Mutations in a nanobody directed at a DUF4440 domain-containing protein

The target is a bacterial DUF4440 domain-containing protein, with the sequence: MNDHPDLIDFEHRGWAALSSSPEQAKAFYSSILADDAQMLFPGEMRLVGKQEILEMMGGLPWQSFQISDVQQIALSDTGRVITYKVIAQRTGSDPYRALICSVYALRGGVWQLVVHQQTRA

The starting nanobody, numbered sequentially along its chain rather than by an antibody scheme, is: QVQLVESGGGSVQAGGSLRLSCAASGKIDLRNLAGWFRQAPGKEREGVAALYDSIDMEYYADSVKGRFTVSLDNAKNTVYLQMNSLKPEDTALYYCAAADKARKGFLGPGKYDYWGQGTQVTVSA

Folding the sequences together gives this model.
Amino acid sequence: MNDHPDLIDFEHRGWAALSSSPEQAKAFYSSILADDAQMLFPGEMRLVGKQEILEMMGGLPWQSFQISDVQQIALSDTGRVITYKVIAQRTGSDPYRALICSVYALRGGVWQLVVHQQTRA
Amino acid sequence: QVQLVESGGGSVQAGGSLRLSCAASGKIDLRNLAGWFRQAPGKEREGVAALYDSIDMEYYADSVKGRFTVSLDNAKNTVYLQMNSLKPEDTALYYCAAADKARKGFLGPGKYDYWGQGTQVTVSA
């Protein structure tokens, strides 16, 4: 069987998908989101459930991103928190900077994203 | 009282460009959700572009993707729509809209709390 995934690799792949196309973003997040996942964004936006999150994946892709200051907290054998800083950019715009918190849970042998929160810097 | 004021409309030949501006009063925070809509005679108002600036999320209708760009100047409390490669089917009254907080369905007009009076864009063949 495959080894368990590097969860920071999931975060990189998520930003890469968000930097490719809406279709690729929807495909990637459909593969990793828990059915009961939630996302929390600045401005009091809260998305509840996999389908609501996927509906929001139609935005304009980023042109580049950088992840730094990665930390991981092991809650248990089945729970992980990943935190990091992201800088994401499009040509001609100021960069988007945020601190990210992503919570993963192992359910039925599959690591799934359960909570994702962005705090704009 | 009207708190969003559009400007920059006009007439242009196909292939041309226009830049629309929408200035908001100080109580409207365009960083939450700002959008551009258009309405041609006899048609329903349709979403053209939206910006959720808090996380730099931009949405476009398929018909304008790659040609139109939404942006925000927060210091001037003004949202813009840069319209390039204009086509006769882009002819419409263009409305600026804003919401107090973001809601899903960003190109849906029912998600917006404030509306401007509109600015006419006419694209001749």

All structures here are computed models, and every effect on binding is a prediction drawn from them, not a measurement.

1. The first step applies Y52→V + D56→E + Y59→R to CDR2 of the starting design, the initial reference. Binder Y52 hydrogen-bonds to the backbone of target P42 and rests on M45. Binder D56 lies against target W62 and Y96 and bonds through its backbone to R90, while binder Y59 hydrogen-bonds to the backbone of target M56 and covers G58 and G59. The variant is predicted to behave as a severely compromised binder and is dropped. It has no reliable pose. Losing both tyrosines plausibly removes flat packing surfaces and backbone anchors together, although no single mutation can be blamed.

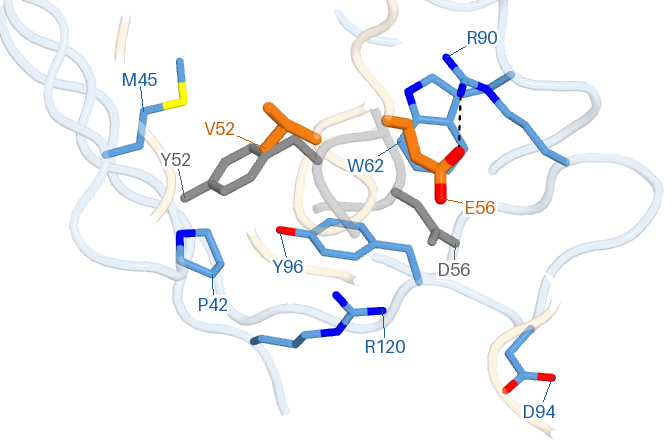
The D56→E and Y52→V sites with target P42, M45, W62, R90, Y96 and R120, showing old side chains in gray, new ones in orange and target residues in blue. Only one of the repeated predictions is pictured each time, with dashes for its possible hydrogen bonds; the discussion ignores those that don't recur across predictions.

2. The next step is I55→T + K104→Y + F106→Y. Binder I55, in CDR2, sits against target F41, P42 and Y96. In CDR3, K104 forms a salt bridge with target E52, and F106 touches target M45 and M56. Once these mutations are made, the binder is expected to grip the target more tightly, and it becomes the reference. T55 keeps the isoleucine's partners with less bulk, and both new tyrosines lie against target M56. Binder D56 leaves W62 but now has a salt bridge with target R120. The bridge to E52 is apparently dispensable, but the gain cannot be apportioned among the mutations.

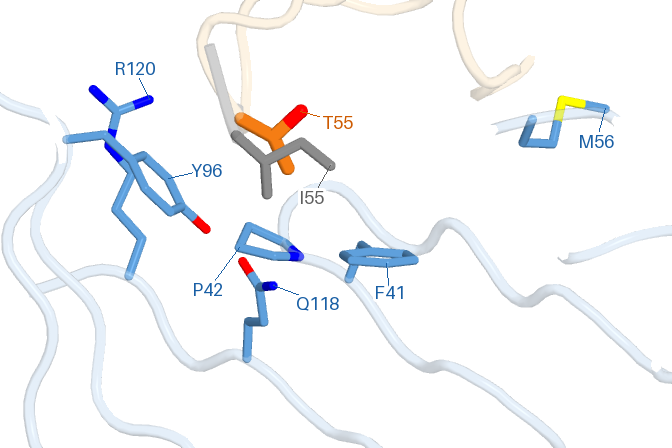
The I55→T site with target F41, P42, M56, Y96, Q118 and R120.

3. S54→A removes a hydroxyl from a CDR2 residue that touches target P42 and hydrogen-bonds through its backbone to R120. The predicted grip neither tightens nor loosens, so the reference keeps S54. Alanine preserves both interactions, which suggests that the hydroxyl contributes little here.

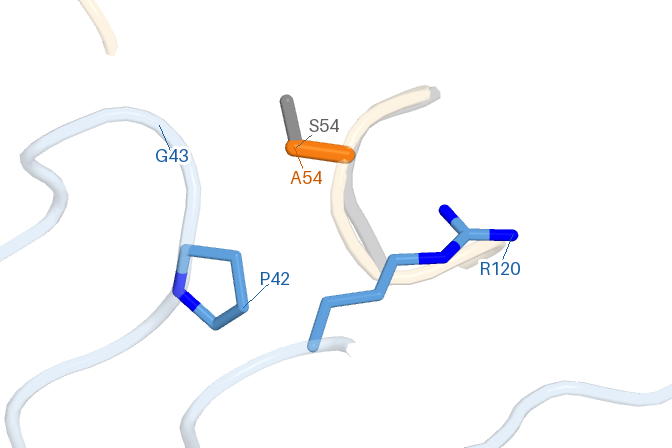
The S54→A site with target P42, G43 and R120.

4. This step combines D56→S + M57→V + A102→I. Binder D56 engages target R90 and R120, M57 has no persistent partner, and A102, in CDR3, rests on target M45. Placed in the reference, these mutations shift predicted binding very unfavorably and are not kept. S56 retains the backbone bond to R90 and touches Y96, but cannot form the salt bridge. V57 only grazes target G59 and R90, and I102 reaches G43 as well as M45. Elsewhere, binder Y52 and Y104 gain contact with target M56 and E55, respectively, but Y52 loses its hydrogen bonds to the backbone of P42 and G43, and binder T55 leaves P42. The added packing probably fails to make up for the lost polar anchors.

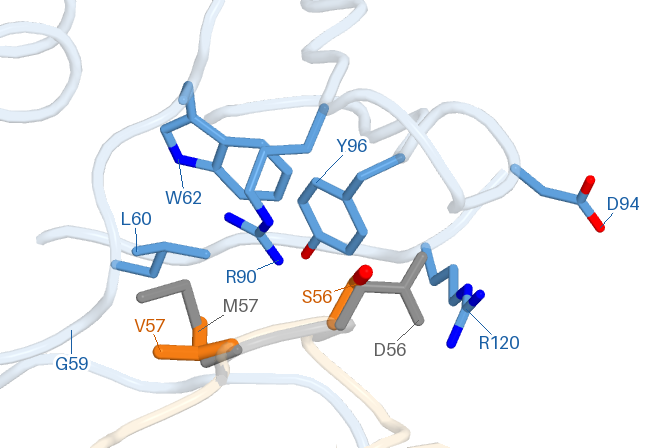
The D56→S and M57→V sites with target G59, L60, W62, R90, Y96 and R120.

5. D56→G alone removes the binder side chain that pairs with target R120, at a residue whose backbone bonds to R90. It yields a binder predicted to grip less firmly than the reference, so aspartate stays. The backbone bond survives and the salt bridge disappears. The carboxylate therefore seems useful beside these arginines, although glycine may also make the loop more flexible.

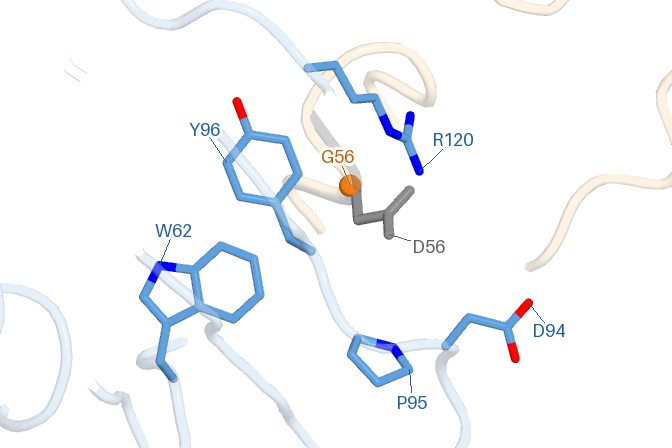
The D56→G site with target W62, D94, P95, Y96 and R120.

6. In T55→R + D56→S + E58→N, binder T55 starts against target F41, P42 and Y96, and D56 against R90 and R120. Binder E58 lies on target L60, to which it is joined by a backbone-to-backbone hydrogen bond. The predicted result is a severe impairment, and the reference stands. No dependable pose emerges. Removing two negative charges and adding a positive one likely suits the target's arginines poorly, and R55 may also be too large.

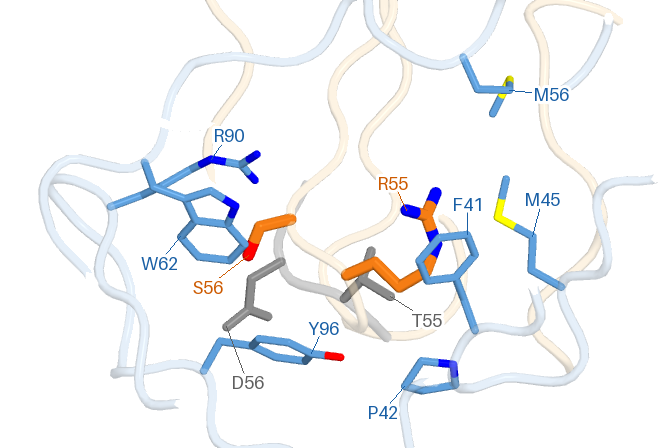
The T55→R and D56→S sites with target F41, P42, W62, R90 and Y96.

7. S54→D + T55→M + Y59→N alters three CDR2 residues. Binder S54 meets target P42 and R120, T55 meets F41, P42 and Y96, and Y59 lies over target G58 and G59 while bonding to the backbone of M56. In the model, this variant behaves as a much weaker binder and is set aside. Its placement is too uncertain to assign contacts. Crowding near P42 and the loss of an aromatic ring over the glycines are both plausible causes.

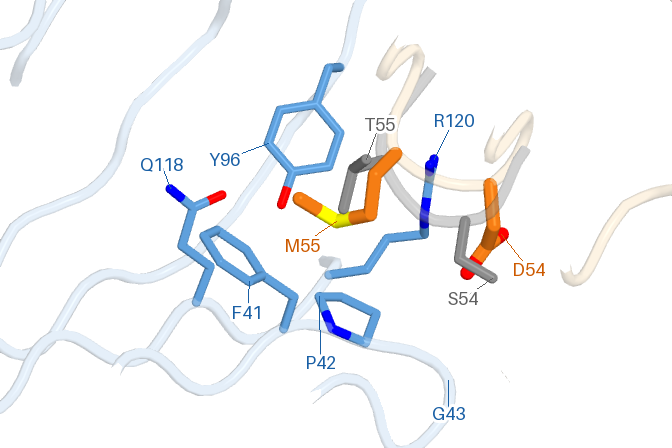
The T55→M and S54→D sites with target F41, P42, G43, Y96 and R120.

8. Y104→G removes the CDR3 ring that rests on target M56. With this mutation, the binder is expected to hold the target about as tightly as the reference, which retains Y104. The glycine merely brushes target L47, E52 and E55. The ring thus appears to add little, so the gain in step 2 may owe more to the other mutations or to removing the lysine.

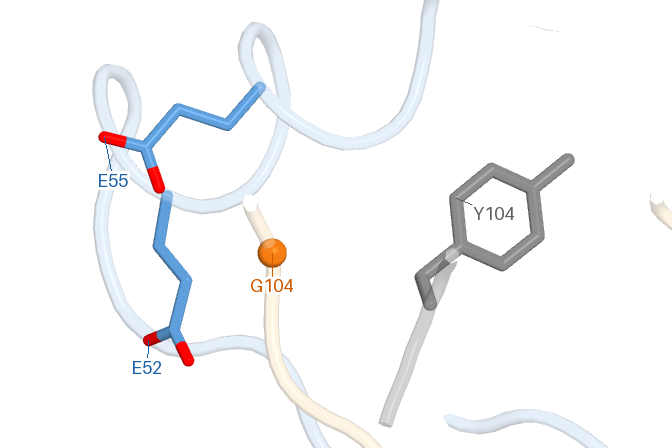
The Y104→G site with target E52 and E55, with the old binder laid onto the new pose.

9. R103→Y replaces a CDR3 arginine that makes only glancing contact with target M45. The predicted grip loosens, and R103 is retained. The tyrosine finds no lasting partner on the target. So small a change in contacts does not explain the result; an effect on loop shape or charge is possible.

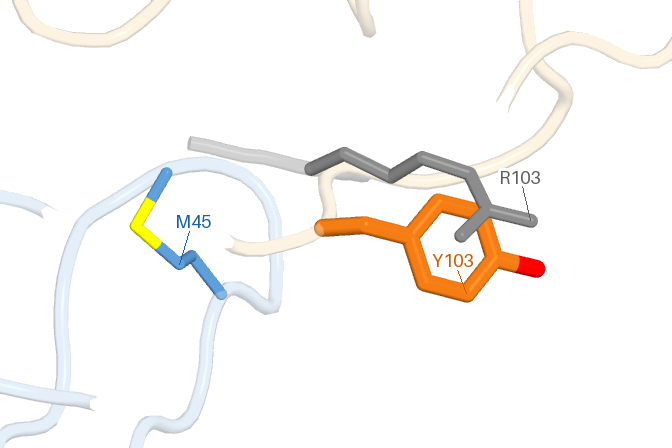
The R103→Y site with target M45.

10. The next combination is D53→K + T55→L + Y104→Q. Binder D53 hydrogen-bonds through its backbone to target R120, T55 touches F41, P42 and Y96, and Y104 touches target M56. Introduced into the reference, the mutations shift predicted binding sharply for the worse and are discarded. The complex cannot be modeled with confidence. Since position 104 tolerates glycine, the likelier causes are a lysine close to R120 and a larger residue at binder position 55.

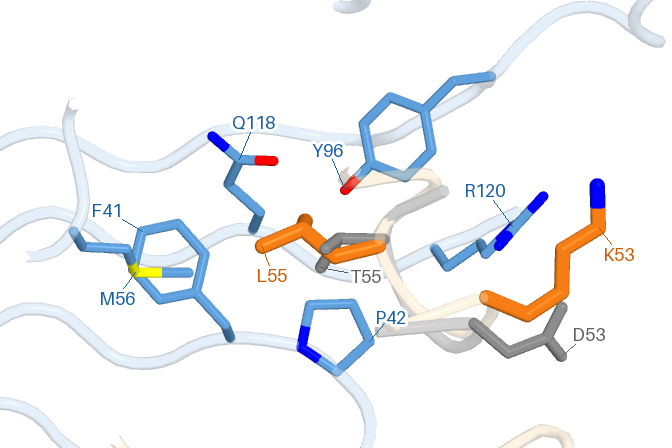
The T55→L and D53→K sites with target F41, P42, Y96, Q118 and R120.

11. D56→N + Y59→L + A102→L changes the binder aspartate that engages target R90 and R120, the tyrosine on target M56, G58 and G59, and the alanine on M45. It yields a binder predicted to grip far less firmly, leaving the reference unchanged. No credible pose is found. Asparagine has roughly the shape of aspartate without its charge, and leucine lacks the tyrosine's flat ring and hydroxyl. Either loss could matter, as could the extra bulk at position 102.

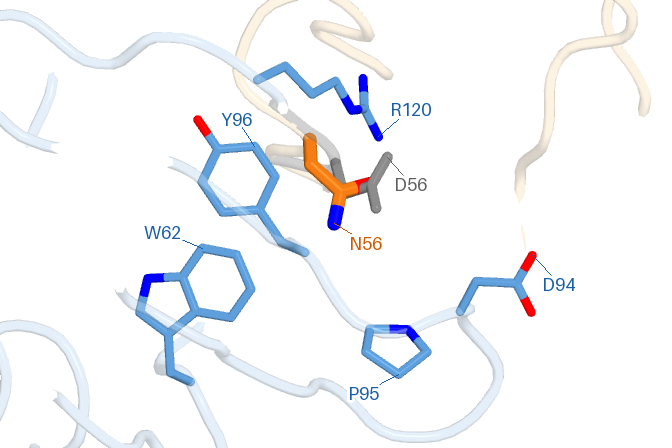
The D56→N site with target W62, D94, P95, Y96 and R120.

12. T55→R + Y59→V + Y104→S replaces the binder residues that contact, in order, target F41, P42 and Y96; target M56, G58 and G59; and target M56. A large impairment is predicted, and none of the mutations is carried forward. The binder has no well-defined position on the target. Given step 8, suspicion falls mainly on the bulky, positive R55 and the loss of Y59, which this variant cannot separate.

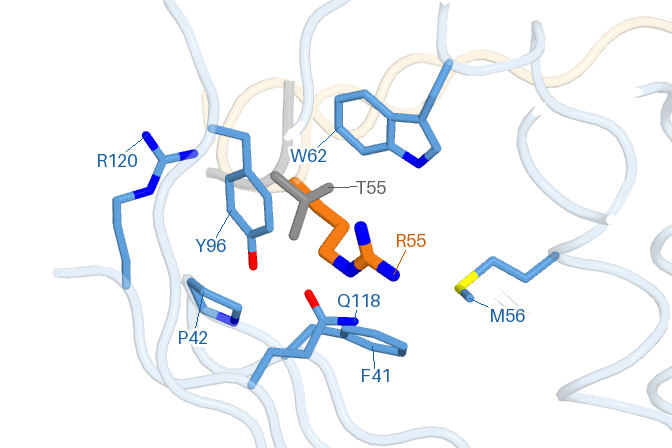
The T55→R site with target F41, P42, W62, Y96 and R120.

13. T55→A shortens the binder side chain that lies against target F41, P42 and Y96. The variant is predicted to behave as an improved binder and becomes the reference. A55 only skims target P42, W62, Y96 and R120, but its neighbor D56 now settles against W62 and Y96. A smaller residue probably lets the loop seat better, even though it makes less contact itself. This reading agrees with the predicted gain in the step that replaced isoleucine with threonine, and with the losses in variants carrying arginine, methionine or leucine here.

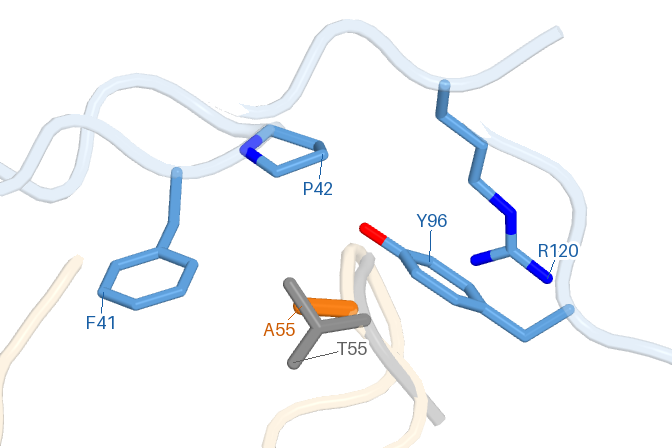
The T55→A site with target F41, P42, Y96 and R120.

14. A102→P places a proline where the binder's alanine touches target M45. Once it is made, the binder is expected to grip about as tightly as the reference, and A102 stays. Proline spans target G43, E44 and M45. Binder M57 and Y104 gain contact with M45 while Y106 loses it, and Y104 exchanges a hydrogen bond to target E52, present in this reference, for one to target E55. These gains and losses appear to cancel.

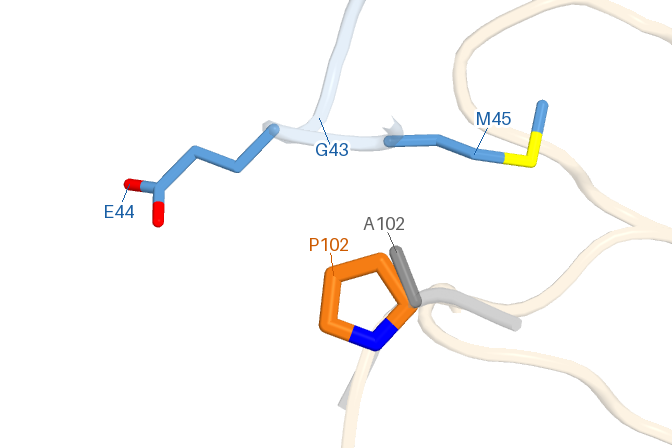
The A102→P site with target G43, E44 and M45.

15. R31→S changes a CDR1 residue that has no sustained contact with the target. The predicted grip loosens greatly, and the mutation is not adopted. S31 makes no steady contact either, but binder D56 switches its salt bridge from target R120 to R90. R31 may help position the binding loops indirectly, although the contacts alone do not account for so large an effect.

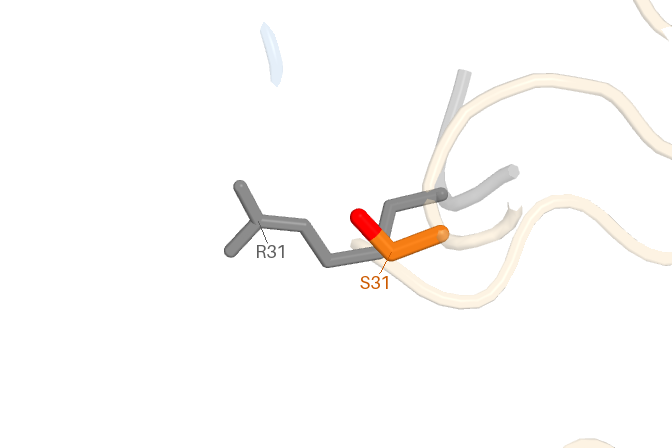
The R31→S site, with no target residue close enough to be drawn.

The best design overall comes from step 13 and differs from the start by I55→A + K104→Y + F106→Y. It is predicted to bind far better than the starting nanobody, through a confidently modeled interface. Its sequence is: QVQLVESGGGSVQAGGSLRLSCAASGKIDLRNLAGWFRQAPGKEREGVAALYDSADMEYYADSVKGRFTVSLDNAKNTVYLQMNSLKPEDTALYYCAAADKARYGYLGPGKYDYWGQGTQVTVSA

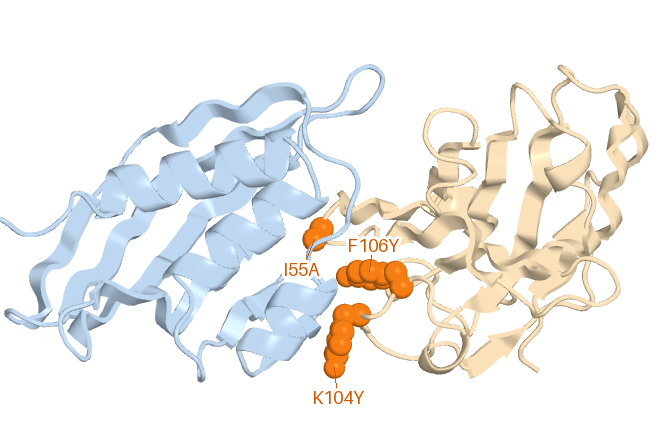
The whole final complex, with the target in pale blue, the binder in pale orange and the side chains that differ from the start as orange spheres.

The predictions favor an interface carried mainly by CDR2, with a small residue at binder position 55, best alanine among those tried, and aspartate at 56. That aspartate lies against target W62 and Y96, pairs with R120 and bonds through its backbone to R90. Binder D53 and S54 add backbone bonds to R120, and alanine serves equally well at 54. Binder E58 pairs with R90 and, with framework Y60, covers target L60, while binder M57 rests on target F41 and M56. Binder Y52 bonds to the backbone of target P42 and G43, and binder Y59 to that of target M56. Both tyrosines seem worth keeping, although they were replaced only alongside other mutations.

CDR3 appears more tolerant in places. Binder A102 and Y106 rest on target M45 and Y104 meets target L47 and E52, but proline at 102 or glycine at 104 changes predicted binding little. The models argue against removing the charge at binder position 56 and, less directly, against bulk at 55 or added positive charge near target R90 and R120. They also favor keeping binder R31 and R103, despite their having little or no contact with the target.